Student: How does an antibody grip a site where hydrophobic side chains lie among acidic and basic ones? The target is an XRE family transcriptional regulator from Euryarchaeota.

Target: MGLKSPCEEVALKVLPMIRGELARELVERGLSKKEVAEILGVTVAAISQYTKGKRGVLKDERIRENIKDLAEEIVSGKIKGDDLSRKICEICGMIRKNAEQS

Starting heavy and light variable domains: VH: QVQLVQSGAEVKKPGSSVKVSCKASGGEFKPPQASWVRQAPGQGLEWMGRIEFAGGTANYAQKFQGRVTITADKSTSTAYMELSSLRSEDTAVYYCARDKLFVRSLALYLDYWGQGTLVTVSS VL: DIQMTQSPSSVSASVGDRVTITCRASQGIKDYLAWYQQTPGKAPKLLIYAASTLQSGVPSRFSGSGSGTDFTLTISSLQPEDFATYYCQQQYDEIGTFGPGTKVDIK

Structure prediction before any mutation:
Amino acid sequence: MGLKSPCEEVALKVLPMIRGELARELVERGLSKKEVAEILGVTVAAISQYTKGKRGVLKDERIRENIKDLAEEIVSGKIKGDDLSRKICEICGMIRKNAEQS
Amino acid sequence: QVQLVQSGAEVKKPGSSVKVSCKASGGEFKPPQASWVRQAPGQGLEWMGRIEFAGGTANYAQKFQGRVTITADKSTSTAYMELSSLRSEDTAVYYCARDKLFVRSLALYLDYWGQGTLVTVSS
Amino acid sequence: DIQMTQSPSSVSASVGDRVTITCRASQGIKDYLAWYQQTPGKAPKLLIYAASTLQSGVPSRFSGSGSGTDFTLTISSLQPEDFATYYCQQQYDEIGTFGPGTKVDIK
Repeated sequence: MGLKSPCEEVALKVLPMIRGELARELVERGLSKKEVAEILGVTVAAISQYTKGKRGVLKDERIRENIKDLAEEIVSGKIKGDDLSRKICEICGMIRKNAEQS
Repeated sequence: QVQLVQSGAEVKKPGSSVKVSCKASGGEFKPPQASWVRQAPGQGLEWMGRIEFAGGTANYAQKFQGRVTITADKSTSTAYMELSSLRSEDTAVYYCARDKLFVRSLALYLDYWGQGTLVTVSS
Repeated sequence: DIQMTQSPSSVSASVGDRVTITCRASQGIKDYLAWYQQTPGKAPKLLIYAASTLQSGVPSRFSGSGSGTDFTLTISSLQPEDFATYYCQQQYDEIGTFGPGTKVDIK
């Protein structure tokens, strides 16, 4: 019997929204859709939907600002490749923490 | 294909300043970052700093901190490097280069370079 | 600060020779290393990034290897256009320090 942690469940439910917001920020900063697709592990078609027709917008302004900061760090070379997943997990943790508070 | 075109050679007196431009031709800086690298006659390459166009944030090598200012104009796809309080040892060729993000490593490498600008500092 | 050294400082070689250049970092930099070629009077050109990956358009006679602190650039069969100075550059921190260069001269 496998168990899923609360972090894994939040990541599965909100990861497309985080990817969508991050994709828009990376494209605006000059990365090609192909490059963004490779960074995020999704298809170029998915990137096109995030940037043109469908918005994976998180409503929490603080969360959006953290994703904007992450995008700036990525394009500035401040995030090494294996640290990206950890940074995304940190954002997922912020969303879970907010959901636990009333 | 994007080419980086730099402003022309300059002759300067000690104590003055120089401002070198670097314009992306046939496109724009993508990702929107540029580095400046200099090379004194017969010497190696020396990284000076980098500008991120979107935020206007620059990083500088410690050696040049306080004397170098790197700026960018997004509307013209042009980066600028200004070096003040010039000395004879600042005589060098100054290069701009595009910082290319390589997505597997998420690291920056200098994949396109301008032709270089000779700055001569003499009395 | 990360210091970069290269050896040899120069090498004399003939067309067709195998040339090996080493680069050493003062601390571990994983594979965050690039190699650049500069022919006299021209701007540098990116050859290799991430220690071993060829930049697009670079001839396959160039190869890179290594990780951590010790890195090698190899030219398997030297051509006339390969007489140049070669620089390594670390990209592990935000500063991007260059090595001092290795000059490859015609023998």

Tutor: It has to cover the nonpolar patches while accommodating the charges beside them. Every structure and effect on binding here is a prediction, presumably a reasonable guess, and none is measured. Numbering is sequential along each chain.

Heavy CDR3 initially supplies much of the interface, with Leu101 against target Leu31, Val103 against target Glu35, Glu38 and Ile39, and Leu106 reaching target Ile39 and Leu84. The light chain meets target Lys78 and Lys80.

Student: What does the first trial, heavy Leu101 to Ile, do?

Tutor: It is computed to be neutral. The side chain trades target Leu31 for Ile74, apparently an even exchange of hydrophobic partners. The starting design remains the current lead.

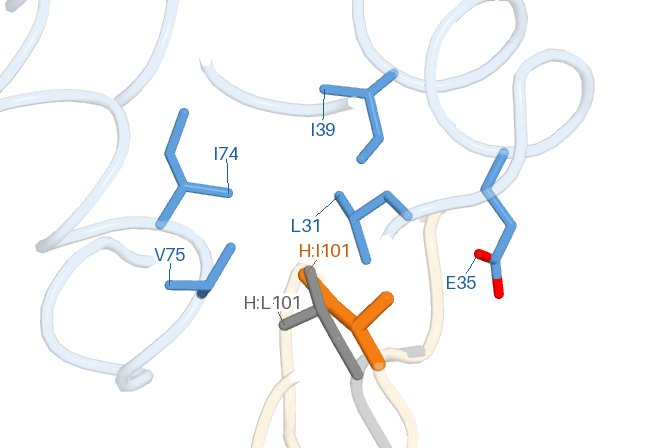
Heavy Leu101 to Ile near target Leu31 and Ile74, with the old side chain gray, the new one orange and the target's residues blue. The close-ups each come from a single predicted structure, whose polar contacts are dashed; the discussion ignores those that don't recur across predictions.

Student: What about heavy Lys30 to Asn with heavy Ser105 to Asn?

Tutor: The pair performs about the same in silico and is not kept. Position 30 only grazes the target either way, while Asn105 replaces a backbone hydrogen bond to target Gly81 with glancing contact.

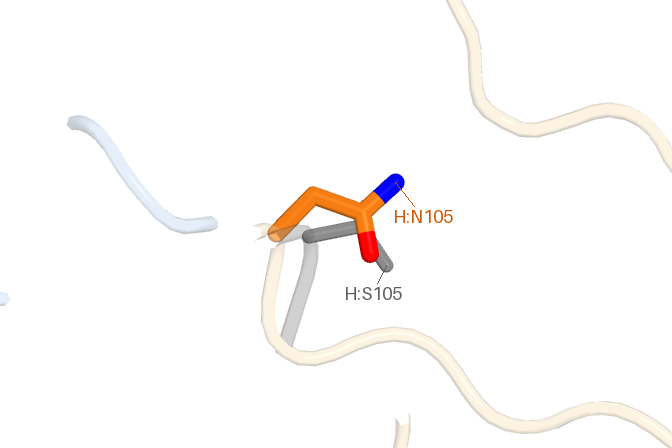
Heavy Ser105 to Asn, with no target residue close enough to be drawn.

Student: And heavy Pro32 to Ile with heavy Ala54 to Tyr?

Tutor: This design outperforms the start in silico and becomes the current lead. Pro32 lies against target Arg29, whereas Ile32 rests on Gly30 and Leu31. Ala54 has no steady partner, but Tyr54 reaches target Glu28 and Arg29 and hydrogen-bonds to Glu28. Tyrosine plausibly suits charged residues by offering a ring for their carbon chains and a hydroxyl for their tips, though either substitution could explain the gain.

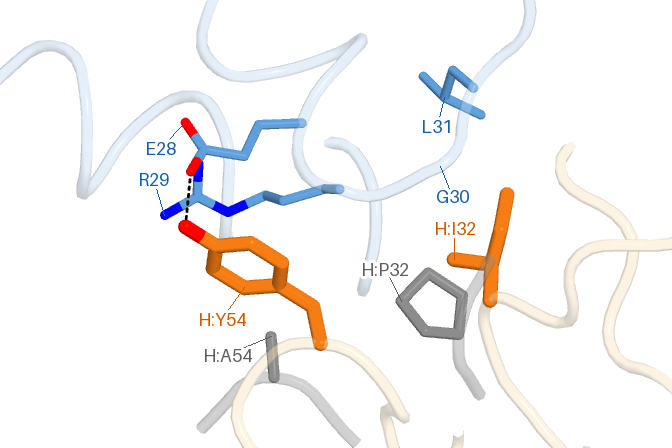
Heavy Pro32 to Ile and Ala54 to Tyr beside target Glu28, Arg29, Gly30 and Leu31.

Student: How does heavy Glu52 to His fare alongside light Glu94 to Asp?

Tutor: They are computed to be neutral, so the current lead stands. Glu52 sits near the like charge of target Glu72; His52 hydrogen-bonds to that residue and touches Arg29 and Val75. Light 94 keeps its contact with target Lys78. The contacts don't explain why no gain follows.

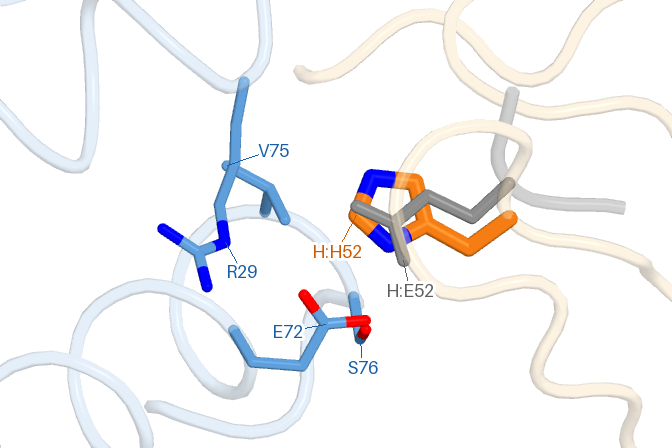
Heavy Glu52 to His near target Arg29, Glu72 and Val75.

Student: Suppose heavy Tyr54 goes to Pro and heavy Leu108 to Arg.

Tutor: That is computed to be strongly unfavorable, with no reliable placement on the target. Proline cannot supply tyrosine's hydrogen bond to target Glu28, and arginine brings a charge where leucine rests against target Ser76 and Gly77. Either could be responsible.

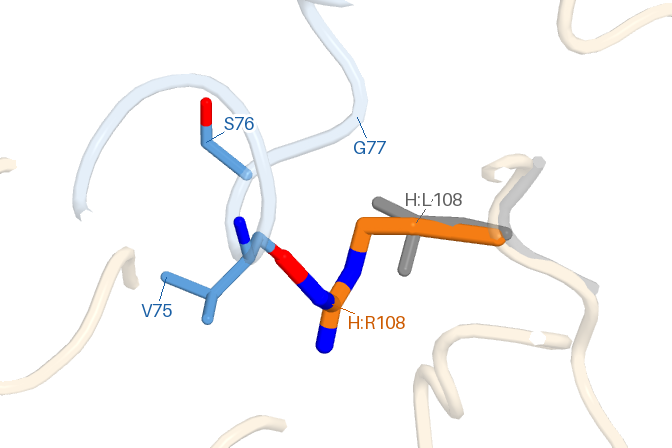
Heavy Leu108 to Arg beside target Val75, Ser76 and Gly77.

Student: What happens with heavy Leu101 to Phe?

Tutor: It underperforms the current lead in silico. The ring keeps target Leu31 and adds Ile39, Ile74 and Val75, but heavy Leu106 loses target Ile39, Ile79 and Leu84. The larger residue seems to gain its contacts at a neighbor's expense.

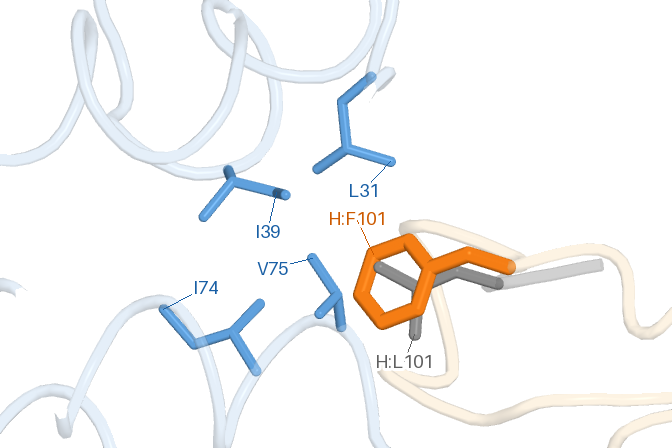
Heavy Leu101 to Phe among target Leu31, Ile39, Ile74 and Val75.

Student: And heavy Gln33 to Met with light Tyr32 to Asn?

Tutor: They underperform badly in silico, leaving the binding arrangement uncertain. In the current lead, Gln33 hydrogen-bonds to the backbone of target Val75, which methionine's side chain cannot do. Tyr32 lies along target Lys80 and bonds to the Gly81 backbone, and asparagine may be too short for that. Their effects cannot be separated.

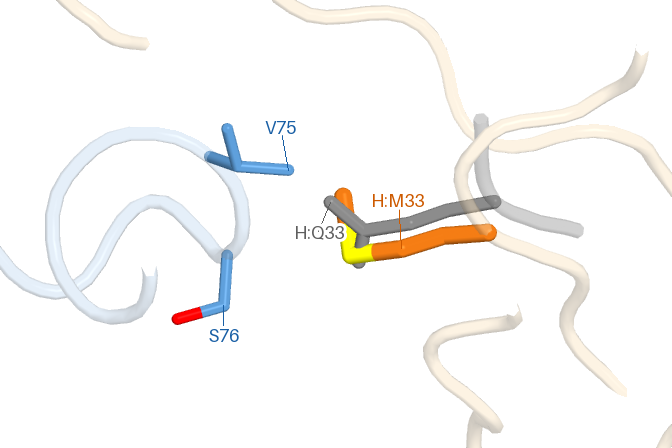
Heavy Gln33 to Met beside target Val75 and Ser76.

Student: What if light Tyr32 goes to Glu and light Glu94 to Asp?

Tutor: Little changes in silico, and neither is kept. Glu32 gives up the bond to target Gly81 but forms a salt bridge with Lys80, perhaps in compensation. The shorter Asp94 only brushes target Lys78.

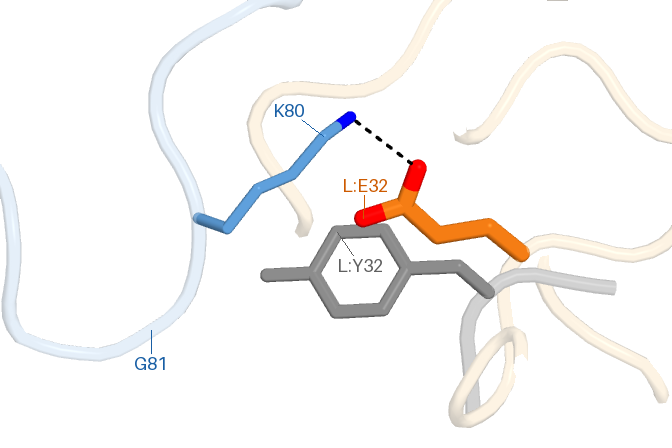
Light Tyr32 to Glu beside target Lys80 and Gly81.

Student: How about heavy Leu101 to Tyr?

Tutor: It is computed to be very unfavorable, and no dependable complex emerges. Leucine meets target Leu31 in a hydrophobic patch. Since isoleucine is tolerated and phenylalanine costs something, I infer that a ring crowds this spot and a hard-to-bury hydroxyl makes matters worse.

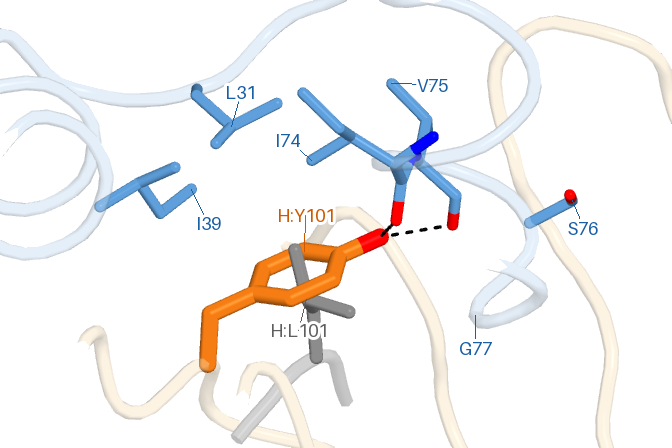
Heavy Leu101 to Tyr near target Leu31, Ile39, Ile74 and Val75.

Student: And heavy Leu106 to Ile with light Tyr32 to Asp?

Tutor: This pair falls far below the current lead in silico, without a trustworthy pose. Leu106 fits against target Ile39, Ile79 and Leu84, where isoleucine's earlier branching may fit poorly. Alternatively, aspartate may be too short to engage target Lys80 as tyrosine and glutamate do.

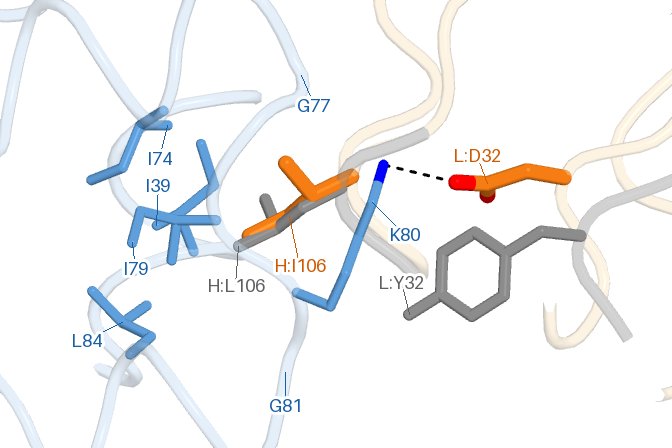
Heavy Leu106 to Ile and light Tyr32 to Asp near target Ile39, Ile79, Lys80 and Leu84.

Student: What does heavy Val103 to Pro do?

Tutor: It is computed to be favorable and gives us a new current lead. Both residues touch target Glu35, Glu38 and Ile39, so the contacts don't explain the gain. Proline restricts the backbone and may hold the loop in a suitable shape.

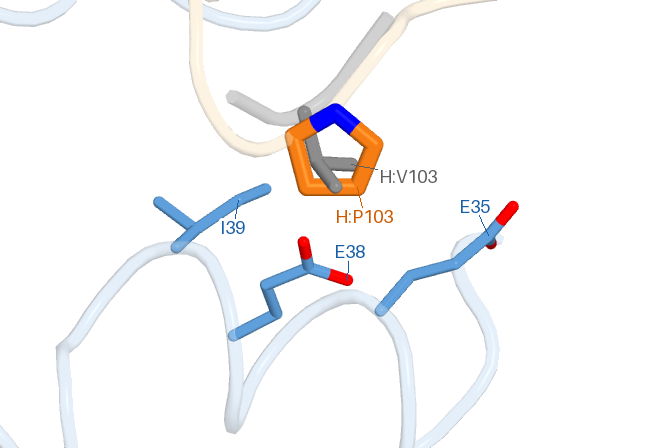
Heavy Val103 to Pro against target Glu35, Glu38 and Ile39.

Student: Consider heavy Ile32 to Tyr with heavy Leu106 to Phe.

Tutor: Together they underperform severely in silico, and the antibody cannot be placed with confidence. Ile32 sits against target Gly30 and Leu31, and Leu106 against Ile39, Ile79, Gly81 and Leu84. Either ring might be too bulky for the space it inherits.

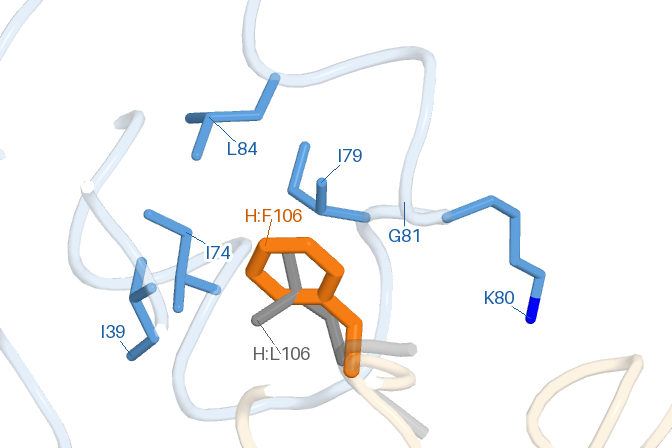
Heavy Leu106 to Phe near target Ile39, Ile74, Ile79 and Leu84.

Student: And heavy Pro103 to Leu?

Tutor: That is computed to be highly unfavorable. Leucine touches the same target Glu35, Glu38 and Ile39, although heavy Ile32 loses target Gly30. Those contacts hardly account for so large a drop, but the order of proline, valine, then leucine suggests a preference for compact residues that restrain the backbone.

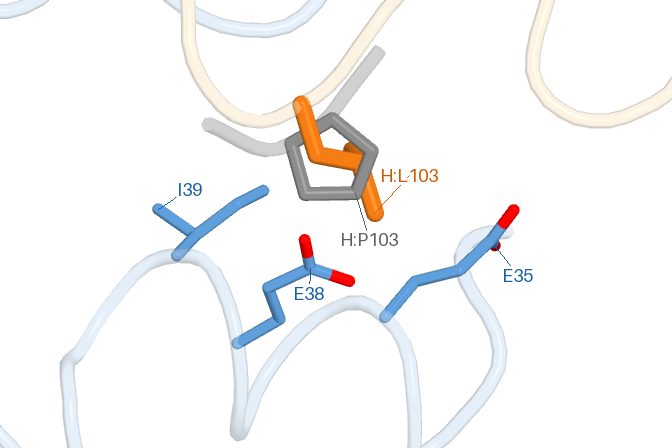
Heavy Pro103 to Leu against target Glu35, Glu38 and Ile39.

Student: What about heavy Glu52 to Leu with heavy Ser105 to Asn?

Tutor: The combination outperforms in silico and is carried forward as the current lead. Leu52 removes the like charge near target Glu72 and nestles against Glu72 and Val75. Asn105 retains the backbone bond to target Gly81, and heavy Leu106 gains target Ile74. Asn105 was in a neutral pair earlier, which hints at Leu52 without isolating it. Histidine also removed that charge, in a pair that gained nothing, so hydrophobic fit may matter too.

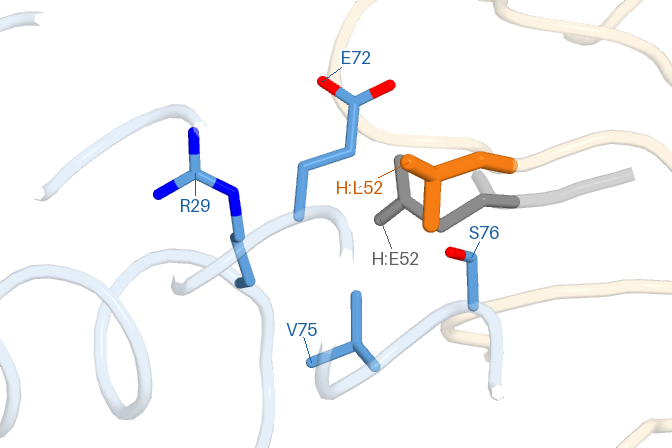
Heavy Glu52 to Leu near target Arg29, Glu72 and Val75.

Student: How does light Gln91 to Tyr fare?

Tutor: It underperforms by a wide margin in silico. Neither residue contacts the target steadily here, so the interface offers no direct explanation. The ring might disturb how the antibody's own loops fit together.

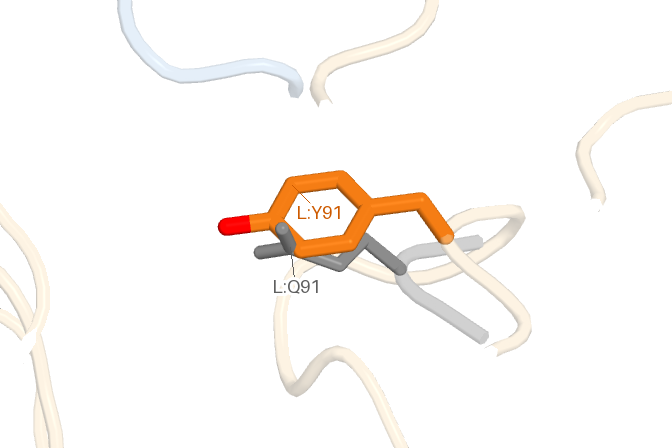
Light Gln91 to Tyr, with no target residue near enough to be drawn.

Student: And heavy Phe29 to Gln with heavy Arg104 to Ala?

Tutor: The pair is computed to be unfavorable. Position 29 has no steady target contact either way, and Arg104 gives up only a faint one with target Glu38. However, heavy Asn105 loses its bond to target Gly81, and heavy Leu106 loses Ile74 and Gly81. One or both of the replaced residues may support the loops indirectly.

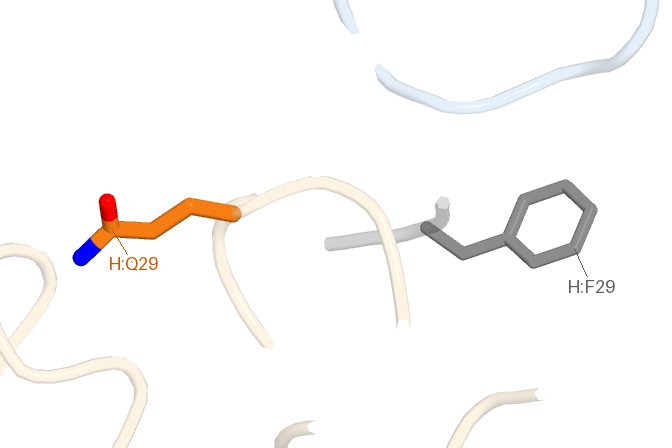
Heavy Phe29 to Gln, with the old binder laid onto the new pose and no target residue close enough to be drawn.

Student: What happens with heavy Tyr54 to Gly and heavy Leu106 to Phe?

Tutor: They greatly underperform the current lead in silico. Glycine forfeits tyrosine's contacts with target Glu28 and Arg29, including the hydrogen bond. Phe106 keeps target Ile39 and Ile79 but exchanges Ile74 and Gly81 for Leu84. Both pairs containing Phe106 do poorly, which casts suspicion on it without proving the case.

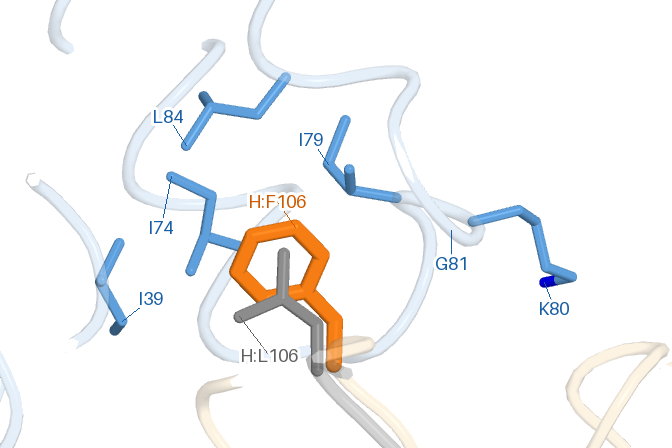
Heavy Leu106 to Phe among target Ile39, Ile79 and Leu84.

Student: And heavy Ile32 to Arg with heavy Asn105 to Thr?

Tutor: This is computed to be unfavorable. Arg32 keeps target Gly30 and Leu31 and adds a salt bridge to Glu35, while Thr105 preserves the backbone bond to target Gly81. Elsewhere, light Tyr32 loses its bond to Gly81, and contacts around target Lys80 rearrange. The new salt bridge may not repay the cost of stripping water from a charge, but threonine could equally be at fault.

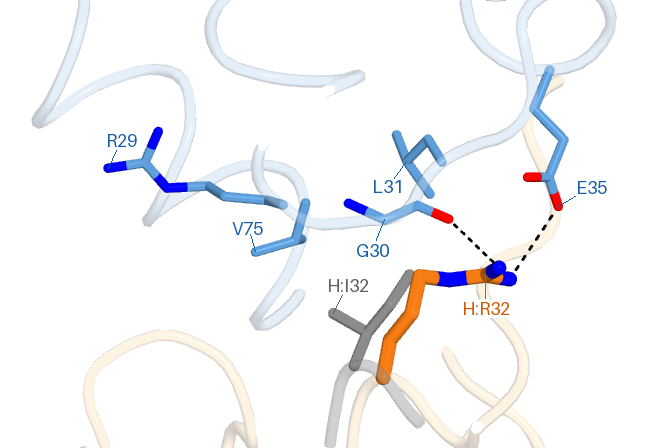
Heavy Ile32 to Arg near target Gly30, Leu31 and Glu35.

Student: Which design is best overall?

Tutor: The one carrying heavy Pro32 to Ile, Glu52 to Leu, Ala54 to Tyr, Val103 to Pro and Ser105 to Asn. It far outperforms the start in silico, with a confidently predicted interface.

Its sequence: VH: QVQLVQSGAEVKKPGSSVKVSCKASGGEFKPIQASWVRQAPGQGLEWMGRILFYGGTANYAQKFQGRVTITADKSTSTAYMELSSLRSEDTAVYYCARDKLFPRNLALYLDYWGQGTLVTVSS VL: DIQMTQSPSSVSASVGDRVTITCRASQGIKDYLAWYQQTPGKAPKLLIYAASTLQSGVPSRFSGSGSGTDFTLTISSLQPEDFATYYCQQQYDEIGTFGPGTKVDIK

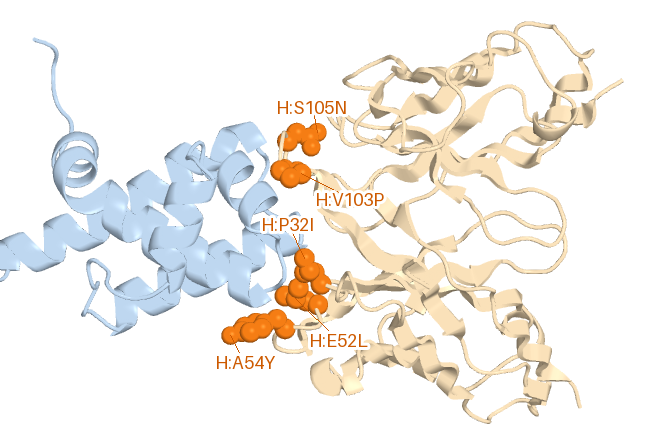
The whole final complex, with the target pale blue, the binder pale orange and the side chains that differ from the start as orange spheres.

Student: So what does this target want from a binder?

Tutor: The predictions favor aliphatic side chains on its hydrophobic patches: leucine or isoleucine at heavy 101, leucine at heavy 106, and compact proline at heavy 103 against target Ile39. They also favor heavy Ile32 by target Leu31, heavy Leu52 by target Val75 and heavy Tyr54 by target Glu28, though each arrives as part of a pair.

Around that core, the best model keeps hydrogen bonds from heavy Gln33 to target Val75 and from heavy Asn105 to target Gly81, plus salt bridges from heavy Lys100 to target Glu35 and light Lys30 to target Asp82. Light Tyr32 and Tyr92 hold target Lys80, and glutamate appears tolerable at light 32.

The predictions argue against aromatic rings at heavy 101 and probably heavy 106, leucine at heavy 103 and tyrosine at light 91. They also warn against adding contacts or salt bridges without checking what the neighboring residues lose.